Reading a minibinder's interface with a Clostridium DUF1659 protein

The target is a DUF1659 domain-containing protein from Clostridium.

Target sequence: MAISSIKTSSSVLLTYKDGVNSKGEAIYKNQRFSKIKVVAKDEDVYSIAGAMANLLMNDVTEITREDKSKLIEA

Starting minibinder: DDEEEAEEAVRFIEEQSREELQEMAEDGMSVSEAEAILNKLAKQIKHLQKKKAFKKAAEQAAFRIAKVVISLVFGDDGDGDFDFDDDDD

The predicted pose of the binder on its target:
Amino acid sequence: MAISSIKTSSSVLLTYKDGVNSKGEAIYKNQRFSKIKVVAKDEDVYSIAGAMANLLMNDVTEITREDKSKLIEA
Amino acid sequence: DDEEEAEEAVRFIEEQSREELQEMAEDGMSVSEAEAILNKLAKQIKHLQKKKAFKKAAEQAAFRIAKVVISLVFGDDGDGDFDFDDDDD
């Protein structure tokens, strides 16, 4: 029995600093862009995410790609 | 007032950006073209965000344009790479 995985959806998550709380700790928020093509290359996703980071008023500190996969019996 | 004026200015910039995106989408948009549009918009928005009255409106406009760019380059409706099947050219 062989089990394989198939990517079913992809998202990119931009993490940015949105100020500090009353204790002086950084507040981080995420902006998620869902429903990107699962076949999109990481290089292309990163390039667009970097350009979107230029749109945000706060500096983006992390770019994360999230992929969901379904496990199926091959 | 200042908030209303700020919202109108940002909406004008957003509308210009959407027109550029629609023109390029008709010819097919590459990742490089999308980057160029986003960077141009970012410069315009960052100038506005230096003014407190414009900050929130500029941020919301930036998010709306980013969603359009994602849709044009990556197809944001997941399984709907073929949503333009109703294009009866």

The structures and binding effects described here may look plausible, but all are computed predictions and none is a measurement.

The starting design has no reliably modelled position on the target, so its second-helix Glu35 has no known partners. What does arginine in place of Glu35 do?

Result: The edit is predicted to be tolerated, with no real gain. Reversing this charge leaves the binder's placement uncertain, and the starting design remains the running best.

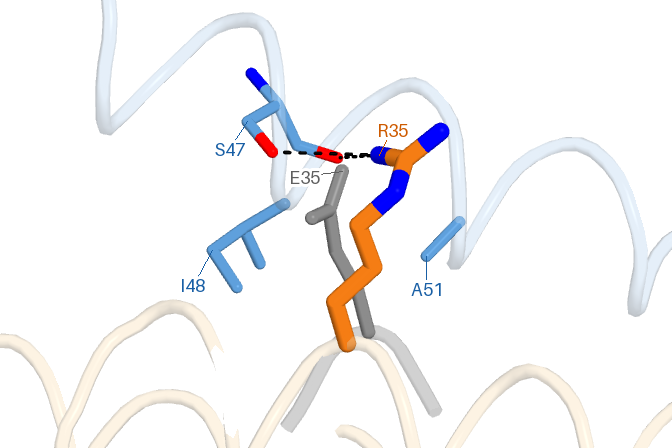
Arginine in place of binder Glu35, with the old side chain gray, the new one orange, and target Ser47, Ile48 and Ala51 blue. Only one of the repeated predictions is pictured each time, with dashes for its possible hydrogen bonds; some don't hold up in repeat predictions, and the text doesn't count them.

Ala66, in the binder's third helix, likewise has no contacts that can be trusted. How does a mutant with methionine in place of Ala66 fare?

Result: It is predicted to be advantageous and becomes the running best. The binder now has a credible position, with Met66 nestled among target Phe33, Met52, Leu55 and Leu56. A long, flexible, nonpolar side chain probably fills a hydrophobic hollow between the target's strand and helix that alanine is too short to reach.

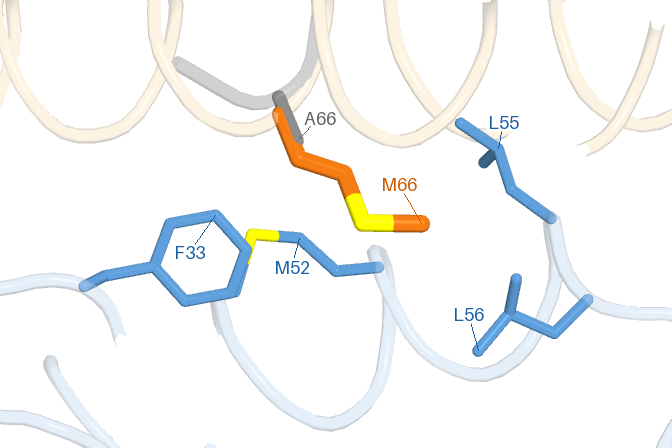
Methionine in place of binder Ala66, with target Phe33, Met52, Leu55 and Leu56.

Next door, binder Lys67 lies against target Phe33. What follows from arginine in place of Lys67?

Result: This swap is predicted to be tolerated but brings no advance, so it is not kept. Arginine touches the same ring, and either long side chain can presumably supply that contact.

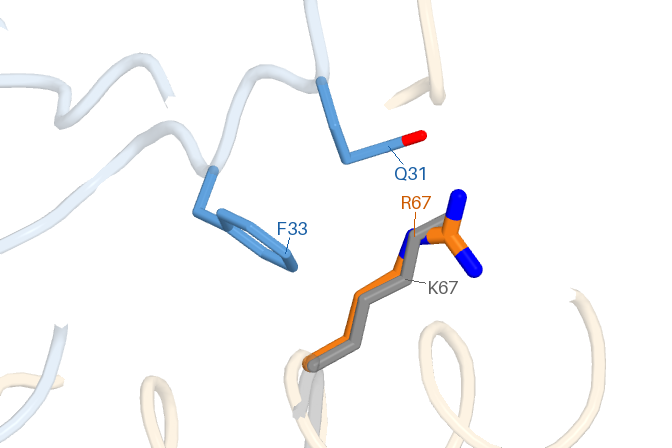
Arginine in place of binder Lys67, with target Gln31 and Phe33.

Asp88, in the binder's acidic tail, has no consistent partner on the target. Does serine in place of Asp88 matter?

Result: The prediction is neutral, and the running best stands. Ser88 reaches target Lys29 while binder Asp76 loses touch with target Lys37, perhaps an even trade.

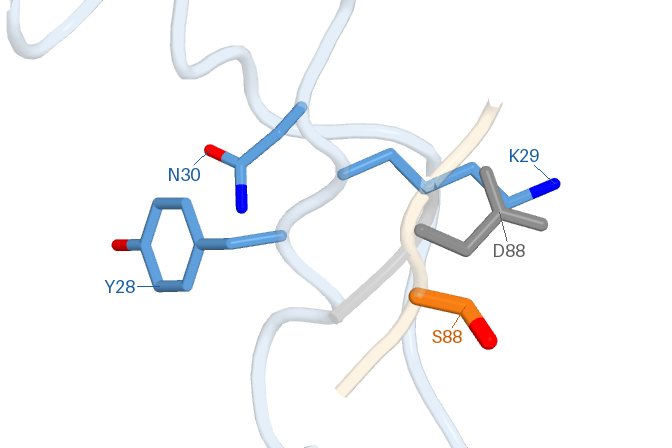
Serine in place of binder Asp88, with target Tyr28, Lys29 and Asn30.

In the same tail, binder Asp83 only grazes target Lys35. What about asparagine in place of Asp83?

Result: Removing the charge is predicted to be tolerated, without benefit, and the edit is left behind. Asn83 has no lasting contact, binder Glu35 meets target Ala51, and binder Asp76 leaves target Lys37. The charge at 83 seems to contribute little.

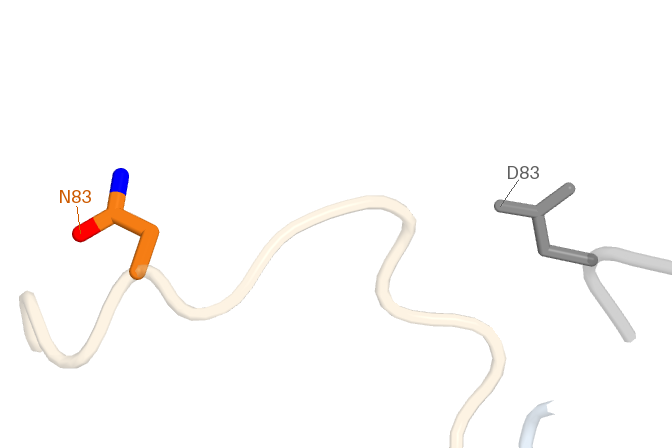
Asparagine in place of binder Asp83, with the old binder laid onto the new pose and no target residue near enough to draw.

Binder Glu59, in the third helix, sits close to target Asp18, which is also negative. What happens with glutamine in place of Glu59?

Result: The model finds this advantageous, and the mutant is the new running best. Gln59 forms a hydrogen bond with target Asn58. The amide probably relieves the repulsion while keeping glutamate's reach and polarity.

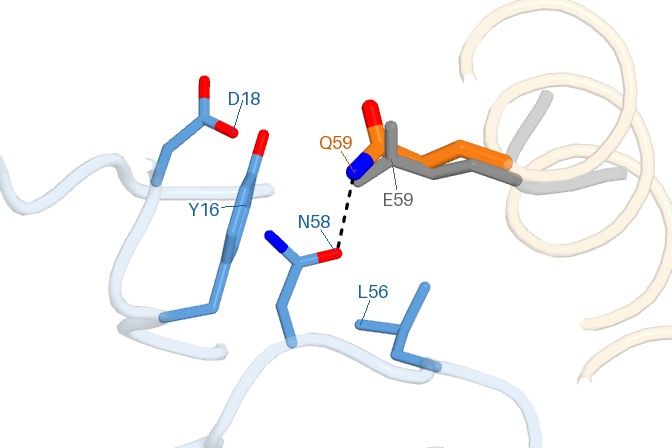
Glutamine in place of binder Glu59, with target Tyr16, Asp18, Leu56 and Asn58.

His47, in the binder's second helix, makes no regular contact with the target. What is the effect of aspartate in place of His47?

Result: The edit is predicted to be damaging and is dropped. Asp47 also stays off the target, but binder Gln49 loses its hydrogen bonds to the backbone of target Leu55 and Met57. Binder Glu35 gains a hydrogen bond to target Ser47, and binder Phe82 meets target Lys35, evidently without compensating. Aspartate is a poor helix former and may disturb this stretch.

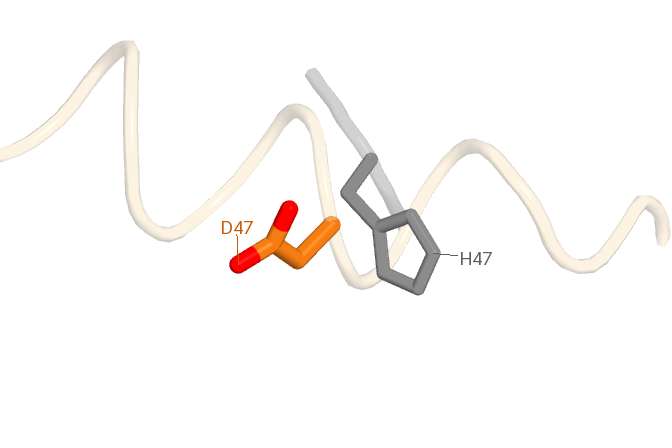
Aspartate in place of binder His47, with no target residue near enough to draw.

Earlier in that helix, binder Val31 rests against target Asp44 and Ile48. How does threonine in place of Val31 compare?

Result: It comes out as damaging in the prediction, so valine stays. Thr31 keeps both neighbors, and binder Asn39 gains a hydrogen bond to target Asn54, but binder Gln49 loses its bond to the target's Met57 backbone. Trading a methyl for a hydroxyl probably suits the nonpolar isoleucine poorly.

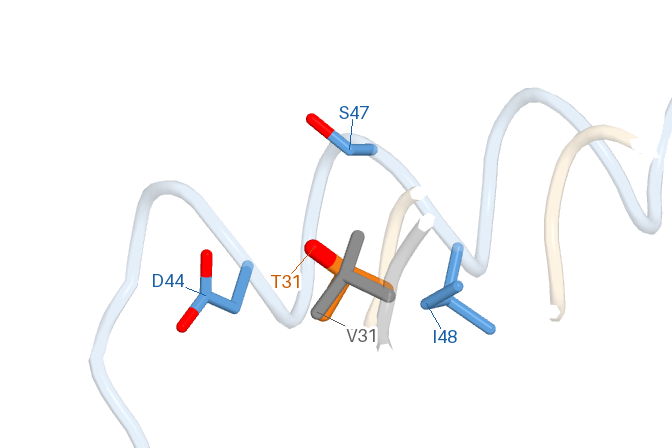
Threonine in place of binder Val31, with target Asp44, Ser47 and Ile48.

Binder Gln59 hydrogen-bonds to target Asn58, and binder Asp76, in the loop after the third helix, brushes target Lys37. What comes of tyrosine in place of Gln59 together with tryptophan in place of Asp76?

Result: The pair is predicted to be severely damaging and is discarded. The binder can no longer be placed with confidence. Large rings may crowd these polar sites, but the blame cannot be assigned to either edit.

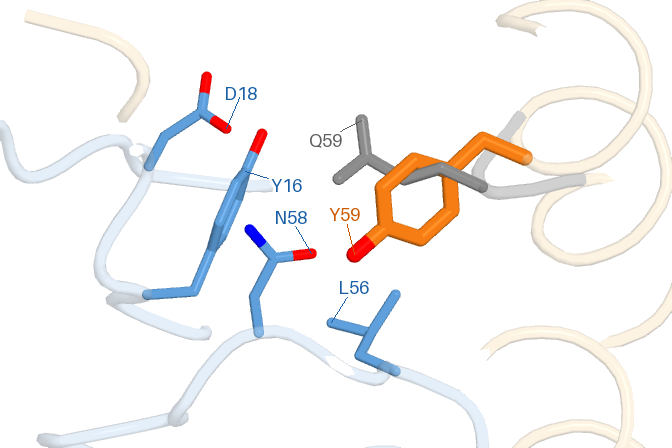
Tyrosine in place of binder Gln59, with the mutant laid onto the earlier design's pose beside target Tyr16, Asp18, Leu56 and Asn58.

Binder Asp76 still has its light contact with target Lys37. What does glutamate in place of Asp76 do alone?

Result: Although it keeps the charge, the edit is predicted to be damaging, and aspartate is retained. Glu76 only skims target Lys35, Ile36 and Lys37. The shorter side chain may suit the loop's shape better, though the contacts do not settle this.

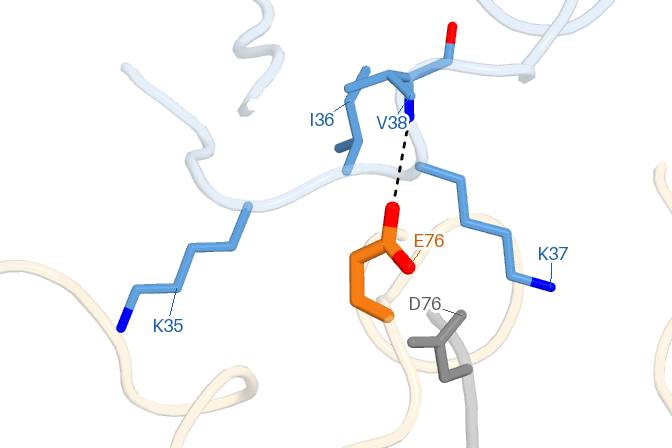
Glutamate in place of binder Asp76, with target Lys35, Ile36, Lys37 and Val38.

In the binder's second helix, Leu38 touches target Ala51, Met52 and Leu55, while Ala42 touches target Asn54 and Leu55. How do phenylalanine in place of Leu38 and leucine in place of Ala42 fare together?

Result: The computed effect is damaging, and neither is kept. Both retain their partners, but hydrogen bonds vanish from binder Gln49 to the target's Met57 backbone and from binder Gln59 to target Asn58. Extra bulk at one or both sites may wedge the helices apart.

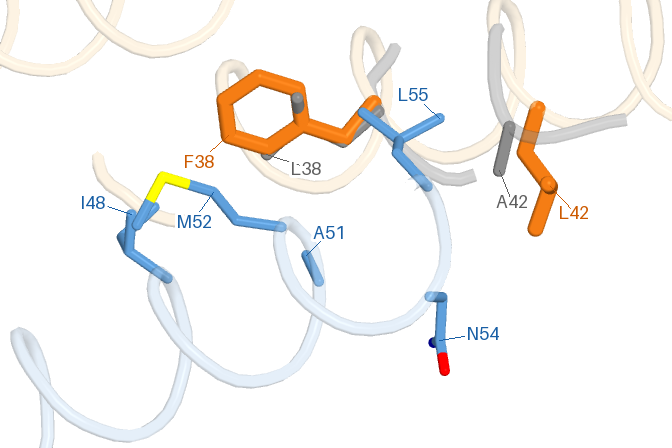
Phenylalanine in place of binder Leu38 and leucine in place of binder Ala42, with target Ile48, Ala51, Met52, Asn54 and Leu55.

Binder Ile37, also in the second helix, has no stable contact with the target. What about valine in place of Ile37?

Result: This is predicted to be damaging, leaving the running best unchanged. Val37 is also off the interface, yet binder Leu38 loses target Leu55 and binder Gln49 loses its bond to the target's Met57 backbone. Isoleucine may support the binder's own fold and so position its neighbors.

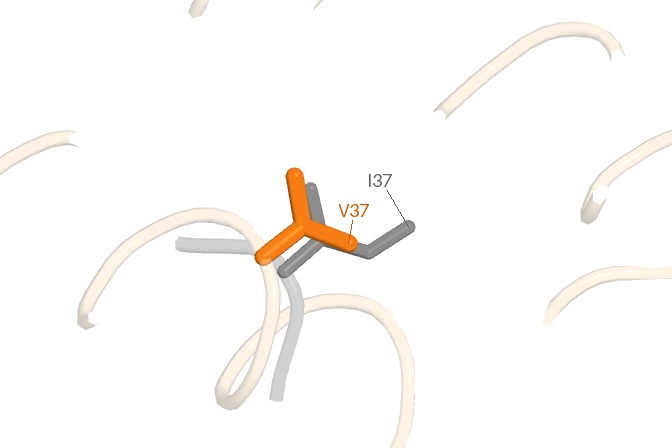
Valine in place of binder Ile37, with no target residue near enough to draw.

Binder Ile70, in the third helix, sits among target Val12, Phe33, Ile36 and Met52. What happens with threonine in place of Ile70?

Result: The mutant is set aside, as the edit is predicted to be damaging. Thr70 keeps only target Phe33 and Met52, though binder Asn39 gains a hydrogen bond to target Asn54. A smaller, more polar residue probably underfills this greasy pocket.

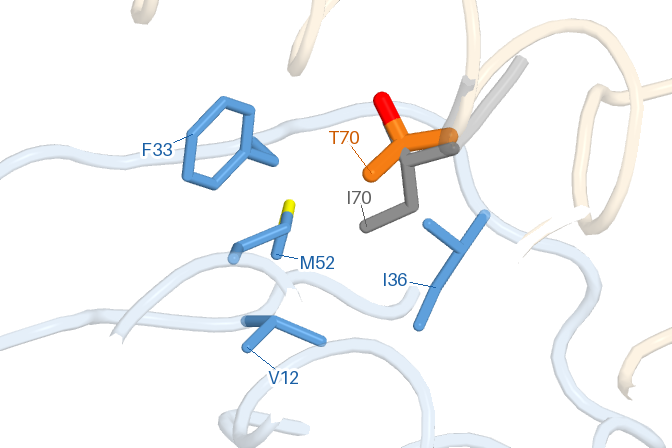
Threonine in place of binder Ile70, with target Val12, Phe33, Ile36 and Met52.

Along the same helix, binder Lys67 touches target Phe33. Binder Phe74 contacts target Ile36, Ala40, Asp44, Val45 and Ile48, and its backbone hydrogen-bonds to that of target Lys37. What follows from glutamate in place of Lys67 plus leucine in place of Phe74?

Result: Together they are predicted to be advantageous, and both enter the running best. Glu67 still touches target Phe33, and Leu74 keeps every earlier contact except target Ala40. Binder Ile70 now reaches target Ile48, and binder Asp76 forms a backbone hydrogen bond with target Lys35. The smaller leucine may let the helix settle closer, but its share cannot be separated from glutamate's.

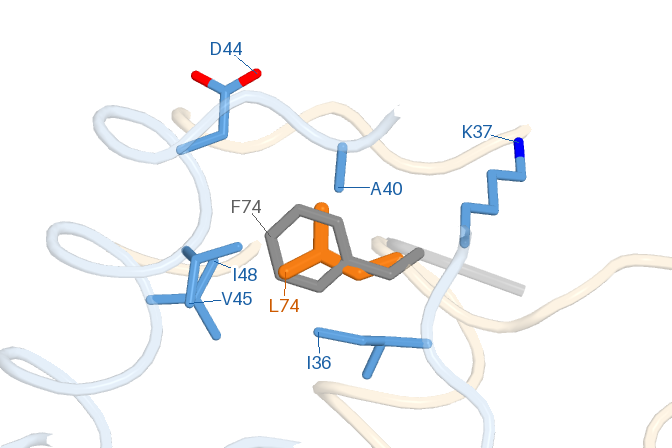
Leucine in place of binder Phe74, with target Ile36, Lys37, Ala40, Asp44, Val45 and Ile48.

Binder Glu35 now lies against target Ser47 and Ala51, and binder Phe63, in the third helix, against target Tyr16, Gln31 and Leu56. How does a mutant with histidine in place of Glu35 and methionine in place of Phe63 do?

Result: The predicted effect is strongly damaging, and both edits are rejected. His35 keeps its partners, but Met63 retains only target Gln31. Binder Lys46 and Gln49 also lose target Leu56, and Gln49 loses its bond to the target's Met57 backbone, despite fresh contacts elsewhere with target Leu55 and Met57. The missing aromatic ring is a likely cause, although neither edit is tested alone.

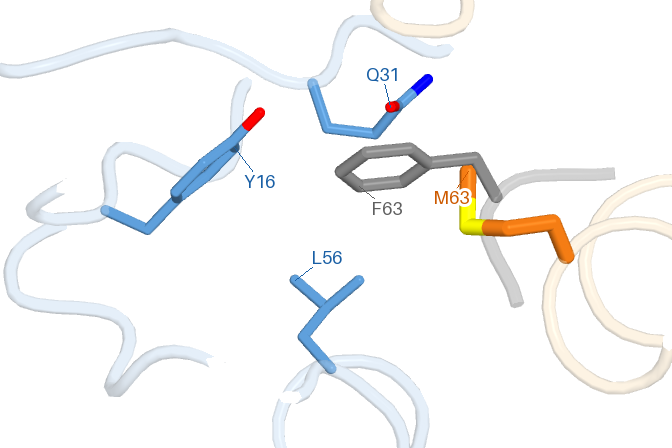
Methionine in place of binder Phe63, with target Tyr16, Gln31 and Leu56.

Binder Ile65, in the third helix, touches target Leu55. What does leucine in place of Ile65 do?

Result: The edit is predicted to be advantageous and joins the running best. Leu65 itself has no persistent target contact. Instead, binder Leu41 meets target Leu55 and binder Asp76 rests against target Lys37, while binder Lys46 gives up a hydrogen bond to the target's Asn54 backbone. The benefit may be indirect, since leucine favors helices and could improve how the binder's own helices fit together.

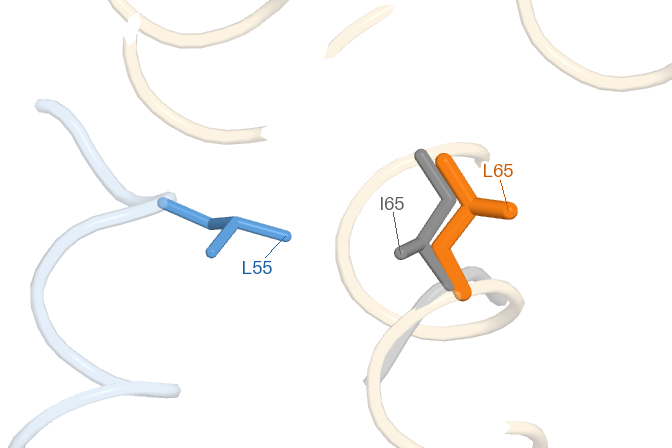
Leucine in place of binder Ile65, with target Leu55.

Binder Ile70 now touches target Phe33, Ile36, Ile48 and Met52. What about valine in place of Ile70?

Result: Valine is predicted to be damaging, so isoleucine stays. Val70 loses target Ile36 and Ile48, binder Leu41 loses target Leu55, and binder Leu74 loses target Asp44. Taken with the threonine mutant, this suggests the pocket needs isoleucine's length, and that being nonpolar is not enough.

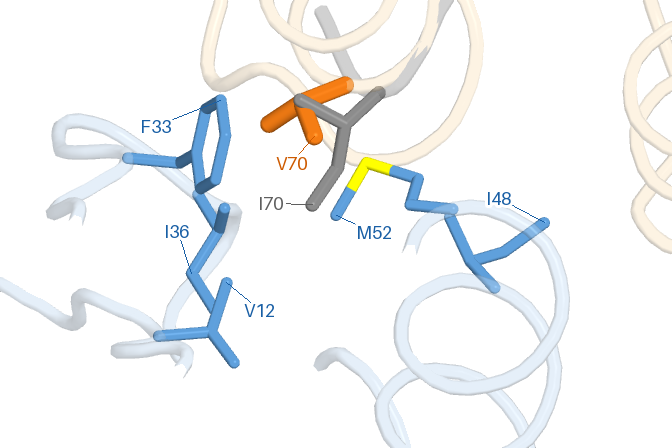
Valine in place of binder Ile70, with target Val12, Phe33, Ile36, Ile48 and Met52.

Binder Ala42 contacts target Asn54 and Leu55, while binder Asp76 touches target Lys37 and shares a backbone hydrogen bond with target Lys35. What comes of lysine in place of Ala42 with glutamate in place of Asp76?

Result: The combination is modelled as damaging and is not adopted. Lys42 and binder Leu41 both lose target Leu55, and Glu76 keeps the backbone bond but leans on target Lys35 instead of Lys37. Binder Lys46 regains its bond to the target's Asn54 backbone, and binder Ile70 meets target Val12. Glutamate at 76 was unfavorable alone earlier, so lysine need not be the cause.

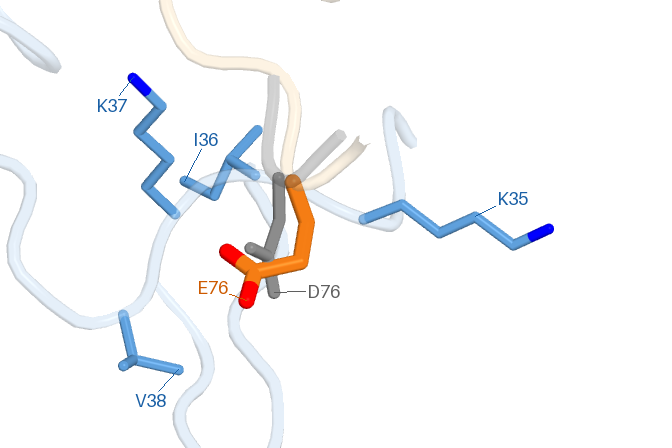
Glutamate in place of binder Asp76, with target Lys35, Ile36, Lys37 and Val38.

The best design overall carries Gln59, Leu65, Met66, Glu67 and Leu74. It is predicted to be far better than the start, with a confidently modelled interface.

Final minibinder: DDEEEAEEAVRFIEEQSREELQEMAEDGMSVSEAEAILNKLAKQIKHLQKKKAFKKAAQQAAFRLMEVVISLVLGDDGDGDFDFDDDDD

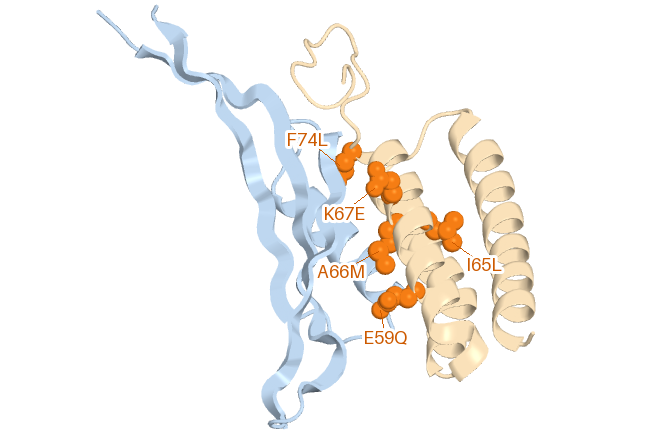
The whole final complex, with the target pale blue, the binder pale orange, and side chains that differ from the start as orange spheres.

The predictions favor a binder whose third helix fills the hydrophobic groove between the target's strands and helix. That means long, nonpolar Met66 against target Phe33, Met52, Leu55 and Leu56, with Ile70 and Leu74 reaching target Ile36 and Ile48, and probably aromatic Phe63 beside target Tyr16. On the second helix, they favor nonpolar Val31, Leu38 and Leu41 and small Ala42 along the target's helix.

Polar contacts line the edges. Binder Gln49 bonds to the backbone of target Leu55 and Met57, neutral Gln59 bonds to target Asn58, and the backbone of binder Leu74 and Asp76 pairs with target Lys37 and Lys35. Binder Asp85 adds a salt bridge to target Lys68, though its value is untested.

The predictions disfavor a negative charge near target Asp18, shorter side chains at binder position 70, threonine at 31, glutamate at 76, and added bulk at 38 and 42 together. They also favor care at binder positions 37, 47 and 65, where residues that stay off the target still appear to shape the fit.